Mutations in a minibinder directed at a transposase

The target was a transposase, possibly a single domain of it: MLPDLTSAKIFIVCGRTDLRKGIDGLAALIQSEYDLDVFDHSLFLFCGTRSDRFKALYWDGDGFLLLYERFENGHLQWPHNQTEVKRLRYQQLERLLSGLAIEERRTLRPAKPGIIH

The starting binder was: DEEEELLEEFEEEDVKIDPKDKKFDKKYFRRAAASFLKIAIFNGATITVVANFKKNKKGNTYAAAFKIRFKKGGKKRKRYLYIIIRKR

Backbone model:
Amino acid sequence: MLPDLTSAKIFIVCGRTDLRKGIDGLAALIQSEYDLDVFDHSLFLFCGTRSDRFKALYWDGDGFLLLYERFENGHLQWPHNQTEVKRLRYQQLERLLSGLAIEERRTLRPAKPGIIH
Amino acid sequence: DEEEELLEEFEEEDVKIDPKDKKFDKKYFRRAAASFLKIAIFNGATITVVANFKKNKKGNTYAAAFKIRFKKGGKKRKRYLYIIIRKR
Repeated sequence: MLPDLTSAKIFIVCGRTDLRKGIDGLAALIQSEYDLDVFDHSLFLFCGTRSDRFKALYWDGDGFLLLYERFENGHLQWPHNQTEVKRLRYQQLERLLSGLAIEERRTLRPAKPGIIH
Repeated sequence: DEEEELLEEFEEEDVKIDPKDKKFDKKYFRRAAASFLKIAIFNGATITVVANFKKNKKGNTYAAAFKIRFKKGGKKRKRYLYIIIRKR
């Protein structure tokens, strides 16, 4: 069954990951380093050491789907915070894969510091 | 170099790539690629199968590679998408 990525839980692994890891390597990383359930119908995203590529791992209940995408002329704005794994909303994933940052503007830019409407 | 990394990934999953084998369909992989691209994309994308794949010796792993061409902001853009599916 093809994944319905609009309803899956989406996790992004911050920082860079050695994308030579395959299905078993990435699944082990999720479980051993982040103590998350790789089988819980979740999409996990990993940026390569070069920011023009990423892998996504998904368990669909019957098997693993591993995607690897490489951009010809583009770069990903991948989070680099000390936070190791973040949950994303679908719209944040759309922004990321379009080459944008995952942060969205929620308010108008203040005309003066400390003024929020 | 980058394609060599991806070939290593397919070999790790015990999947052999035969660029001359154009029989392996594709319908499932094209739908998977389109589903994934729906997240990030864009009207008018063309998806071309770049390599035909065989299931591994165990019969539980399938792989495909795609070249995706599209226009964004008036510019032609290209991405390479590789998909590996391992069933139980």

All structures and effects on binding are a computational model's estimates rather than measurements.

The first design changed the binder from E to I at position 13, F to I at 36 and L to A at 81. On the target, E13 had contacted I23, F36 had touched L5, F54 and L67, and L81 had touched L67. Modelling suggested essentially unchanged binding, so the starting binder remained the reference, which only an improved design could replace. I13 lacked a steady partner, while I36 met target P3, L65 and L67, and A81 met target E69, perhaps balancing the losses.

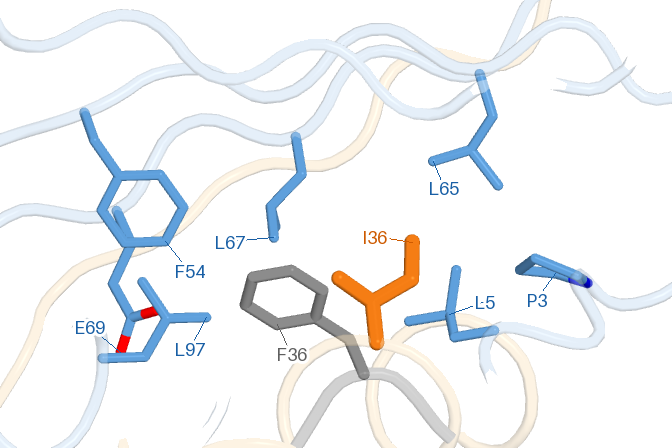
F to I at position 36 (old side chain gray, new orange), with target residues including L5, F54 and L67 in blue. In every panel, a dashed line is a polar contact in that particular model; the text goes by what most predictions agree on, which may be fewer bonds.

Next came R to K at position 31, A to I at 32 and I to F at 85. The first two, both helical, had touched target L2, and the third, on a strand, target L65. Against the target, these mutations made for a better predicted binder, which became the reference. K31 kept its contact, I32 added target L65, and F85 spread over target D60, G63, F64 and L65. Greater hydrophobic coverage may explain the joint gain.

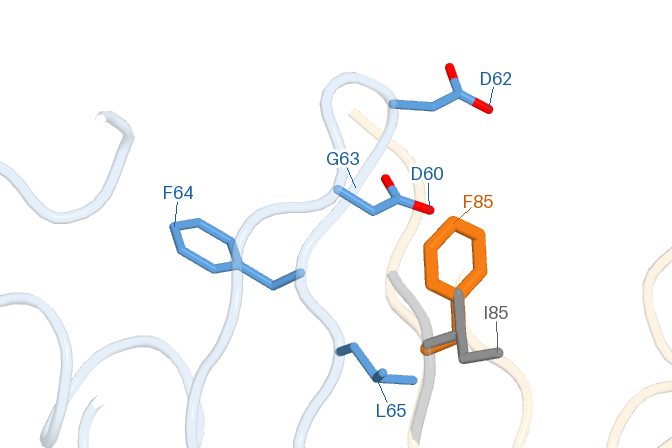
I to F at position 85, with target D60, G63, F64 and L65.

L to M at position 81 and R to H at 88 replaced residues touching target L67 and E69, and W59 and D62, respectively. With both, the binder was predicted to hold the target about as firmly. H88 preserved its contacts, while M81 only grazed the target, suggesting some tolerance at position 81.

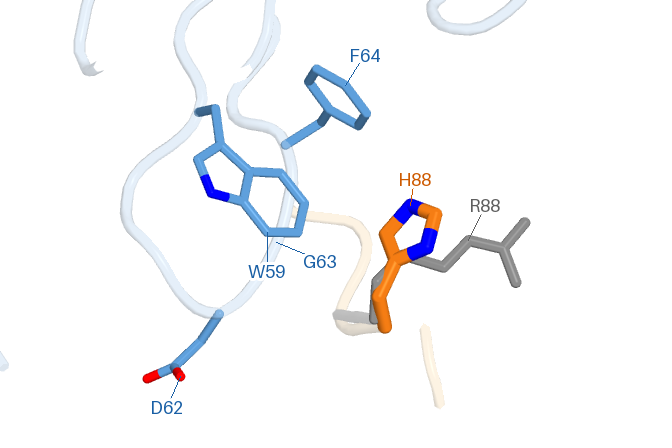
R to H at position 88, with target W59 and D62.

A to N at position 40 altered a loop residue that touched target L97 and hydrogen-bonded through its backbone to target S98. In this variant, modelled binding was about as strong as in the reference. N40 retained only the L97 contact, so the bond appeared dispensable.

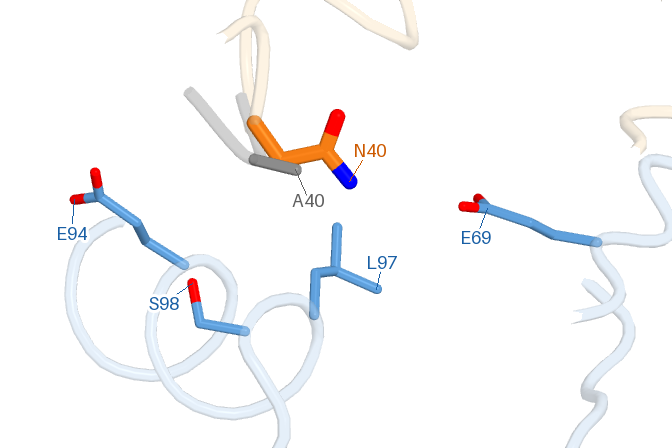
A to N at position 40, with target L97 and S98.

Another design combined E to R at position 5, E to N at 9 and R to F at 86. E5 had brushed target R53, E9 had formed a salt bridge with target K55, and R86 had contacted target I23, D24 and F64. Where these mutations were made, predicted affinity fell sharply. No reliable pose emerged, so lost charge pairing was only a possible explanation.

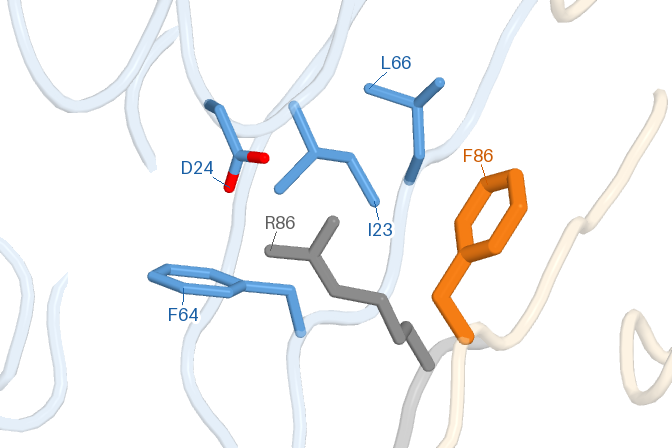
R to F at position 86, with target I23, D24 and F64.

I to H at position 68, which lacked steady target contact, accompanied R to V at 86 and R to M at 88, beside target D24 and W59, respectively. In this binder, the mutations reduced predicted binding. V86 and M88 kept their backbone hydrogen bonds, but salt bridges to target D24 and, elsewhere, K55 disappeared, a plausible cost.

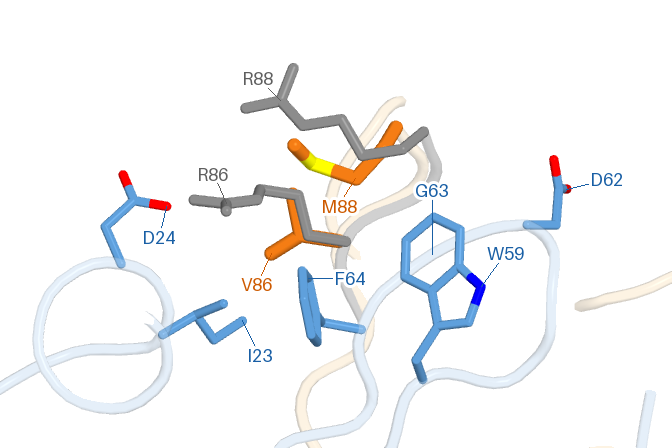
R to V at position 86 and R to M at 88, with target D24, W59 and D62.

R to W at position 79 was tested with K to H at 87 and R to K at 88, both beside target D62. R79 had lain against target F71, paired with target E69 and hydrogen-bonded to the backbone of target L97. The calculations suggested poorer binding. K88 kept its contacts and H87 loosened, while W79 retained packing but neither polar interaction, which probably contributed.

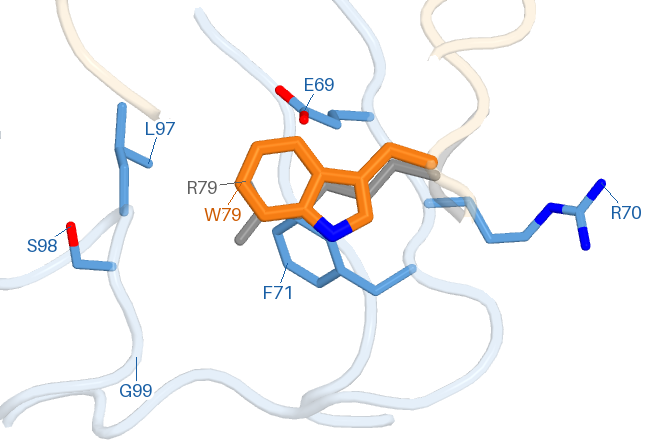
R to W at position 79, with target E69, F71 and L97.

F to W at position 36 enlarged a helical residue resting on target F54, L67 and L97. This made for a better predicted binder and was carried forward. W36 additionally reached target L5, L43 and A56 and hydrogen-bonded to target E69. The indole apparently filled the hydrophobic site more fully while offering its NH to the neighboring carboxylate.

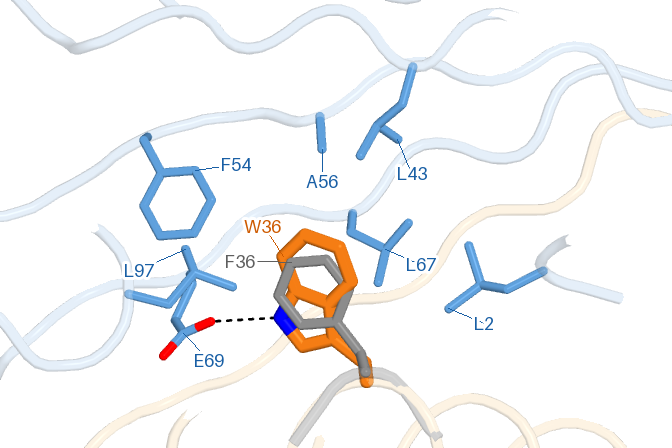
F to W at position 36, with target L43, F54, L67 and E69.

R to G at position 79 and L to Q at 81 replaced partners of target E69 and L67, respectively. With these, the binder was expected to hold the target less firmly. Q81 hydrogen-bonded to target E69, but binder W36 no longer did, and G79 made little contact. Glycine's missing side chain and poor strand propensity were plausible causes.

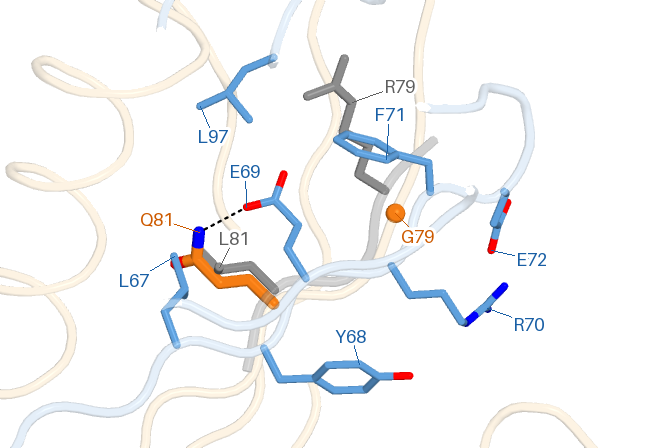
R to G at position 79 and L to Q at 81, with target L67, E69 and F71.

R to Y at position 79, facing target E69, was paired with Y to M at 82, facing target Y68. In this variant, computed binding was weaker than in the reference. M82 preserved its contacts, whereas Y79 lost the bonds to target E69 and L97, again suggesting that packing alone was insufficient there.

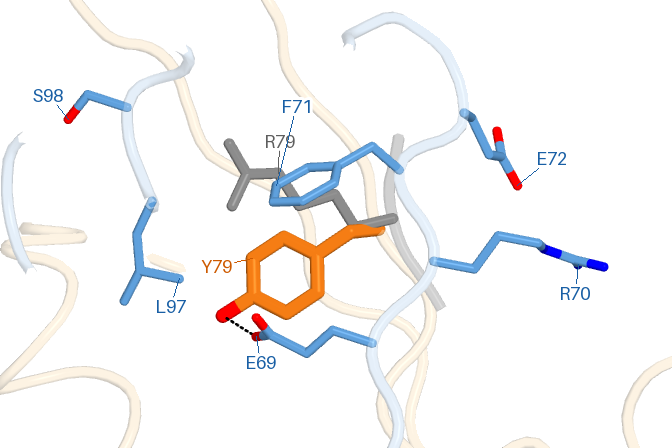
R to Y at position 79, with target E69, F71 and L97.

The next design carried F to R at position 42, K to D at 78 and R to H at 79. F42 had lacked a steady partner, while K78 and R79 had formed salt bridges with target E72 and E69. Where these mutations were made, predicted affinity was roughly preserved. R42 engaged target Y90 and E94, and H79 hydrogen-bonded to target E69, possibly offsetting the like charges of D78 and target E72.

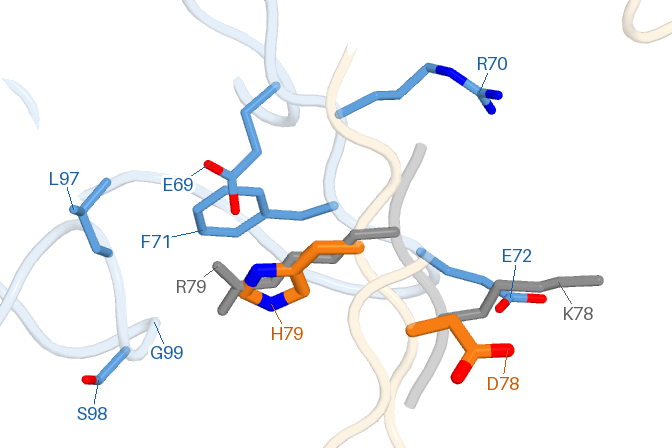
R to H at position 79 and K to D at 78, with target E69, F71 and E72.

E to K at position 12, K to D at 78 and F to V at 85 altered partners of target K21, E72 and the turn around G63, respectively. In this binder, they did not appreciably alter predicted binding. K12 hydrogen-bonded to the target backbone at L19 and R20, perhaps compensating for the sparse contact of V85 and the lost salt bridge at 78.

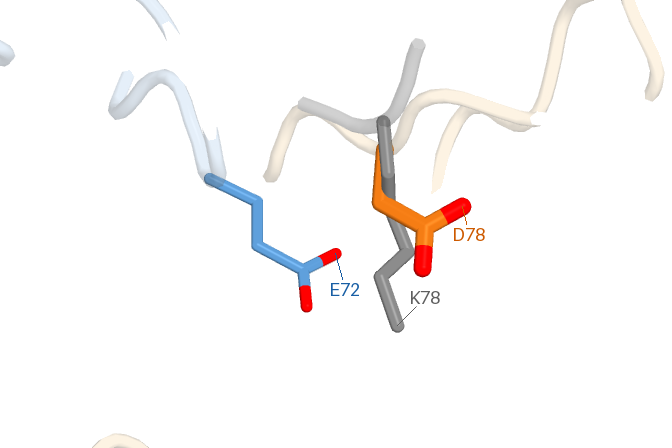
K to D at position 78, with target E72.

S to Q at position 35, previously without steady contact, was combined with K to D at 78, opposite target E72. Modelling suggested better binding, and both mutations entered the reference. Q35 lay against target M1 and L2 and hydrogen-bonded to the L2 backbone. D78 kept its backbone pairing despite facing a like charge. The glutamine seemed the likelier contributor, although neither mutation was tested alone.

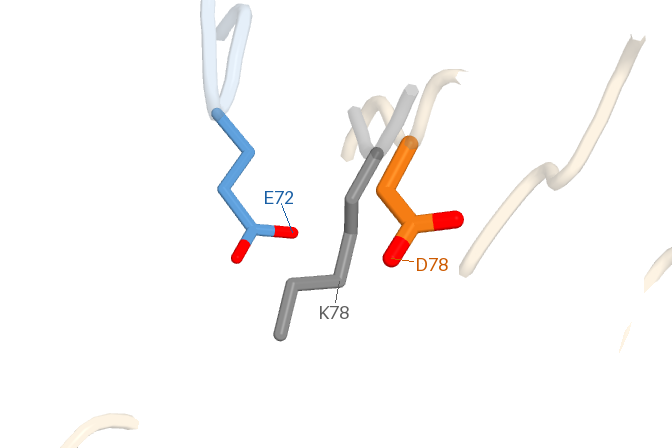
K to D at position 78, beside target E72.

I to G at position 41 removed a loop side chain resting on target L97 and S98. Against the target, this made for a worse predicted binder. G41 merely brushed target E94, and binder W36 lost target L2 and L5, suggesting that isoleucine had helped seat the neighboring helix.

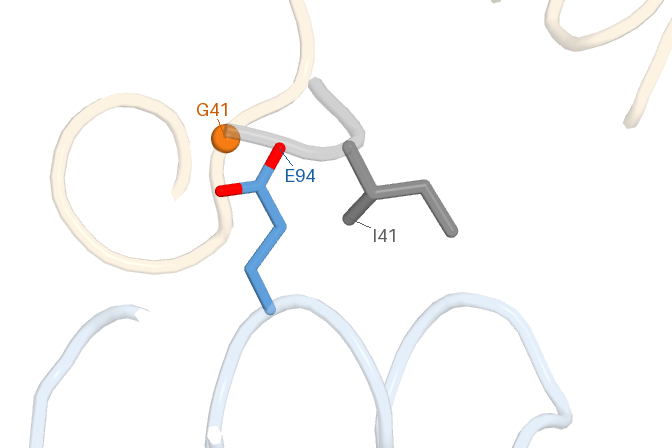
I to G at position 41, with target E94 and the old binder overlaid on the new pose.

F to V at position 85 was then made alone, replacing the ring that covered target D60 and D62 through L65. With valine, the modelled binder held the target less firmly. V85 only grazed target F64 and L65, apparently too short to span the turn.

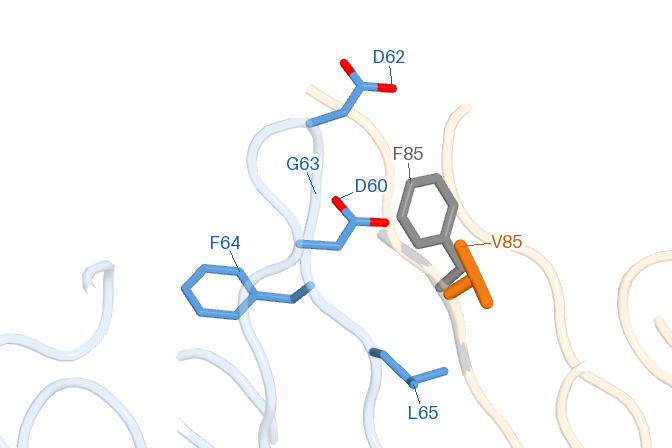
F to V at position 85, with target D60 and D62 through L65.

E to R at position 13 reversed the charge of a loop residue hydrogen-bonded to the backbone of target I23. In this variant, predicted binding was weaker than in the reference. R13 found no steady partner. Isoleucine had lost the same contact without net penalty in the first design, so the positive charge or the different background may have mattered.

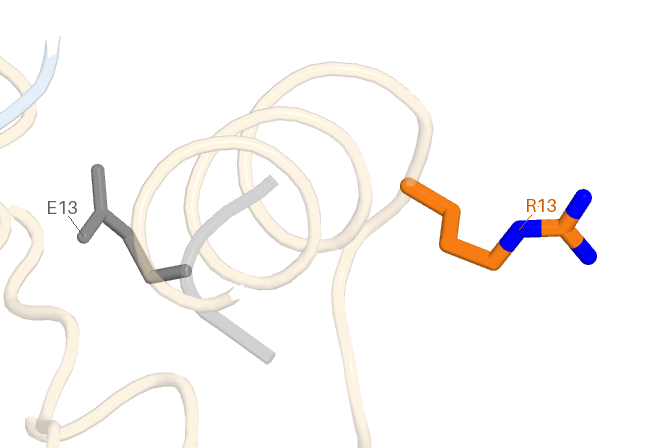
E to R at position 13, with the old binder overlaid on the new pose and no target residue near enough to draw.

R to E at position 86 replaced the salt-bridge partner of target D24. Where this mutation was made, computed affinity dropped. E86 still contacted target I23 and F64 but probably repelled D24, and new salt bridges from binder K23 to target D60 and D62 did not compensate.

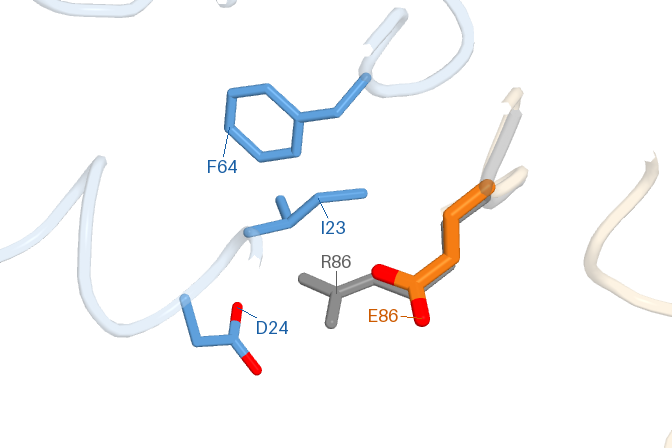
R to E at position 86, with target I23, D24 and F64.

I to F at position 41, L to V at 81 and F to Y at 85 changed partners of target L97, L67 and the G63 turn, respectively. In this binder, they greatly reduced predicted binding. V81 stayed in contact and Y85 added hydrogen bonds to target D60 and G63, but F41 disengaged. A poor fit at 41 was plausible, though its effect was not isolated.

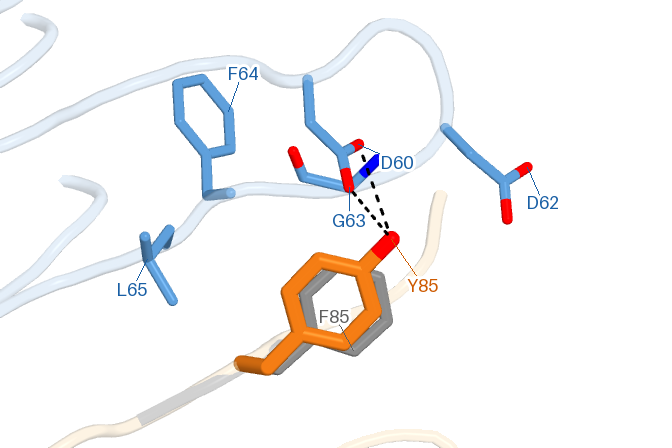
F to Y at position 85, with target D60, G63 and F64.

K to A at position 72 and R to I at 77 replaced residues that had touched target S98 and grazed target N73, respectively. The calculations suggested poorer binding. Neither new residue made steady contact, but such modest losses did not clearly explain the result.

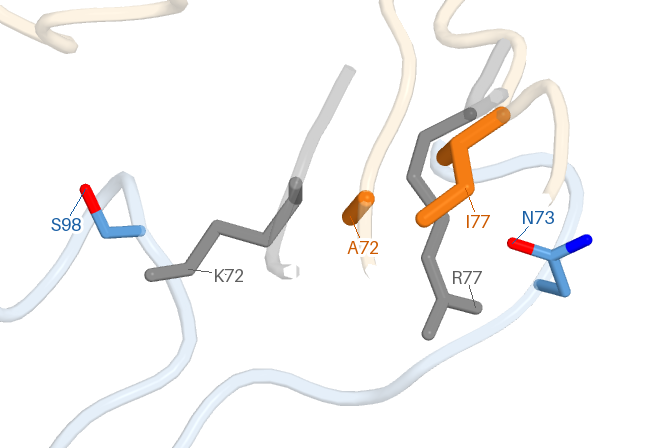
R to I at position 77 and K to A at 72, with target N73 and S98.

The best design carried K31, I32, Q35, W36, D78 and F85 and was predicted to bind far better than the start: DEEEELLEEFEEEDVKIDPKDKKFDKKYFRKIAAQWLKIAIFNGATITVVANFKKNKKGNTYAAAFKIRFKKGGKKRDRYLYIIFRKR

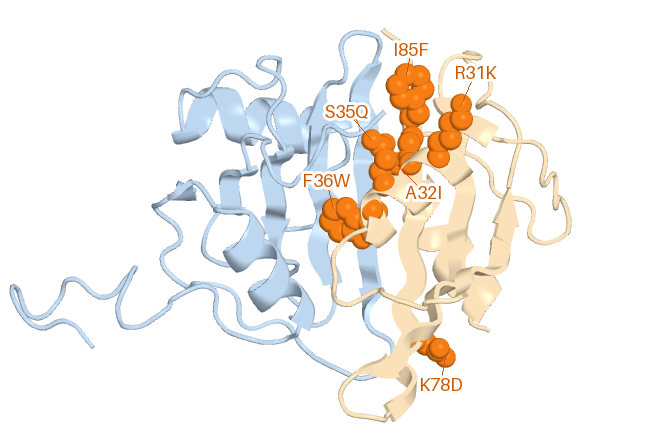
The final complex, with the target pale blue, the binder pale orange and mutated side chains as orange spheres.

Overall, the predictions favored a binder whose even-numbered residues from 78 to 88 paired backbones with the target from E72 to D62. Along this strand, they preferred a polar partner for target E69 at 79, phenylalanine over the turn at 85, and arginine facing target D24 at 86. In the helix and following loop, they favored tryptophan at 36 in the hydrophobic site and isoleucine at 41 against target L97, with I32 and Q35 covering the target's N terminus, though those two were tested only in combinations. Positions 40, 81 and 88 tolerated some substitution. The predictions argued against glycine at 41, valine at 85, an acid at 86 and arginine at 13, and, less directly, against residues at 79 that made no polar bond to target E69.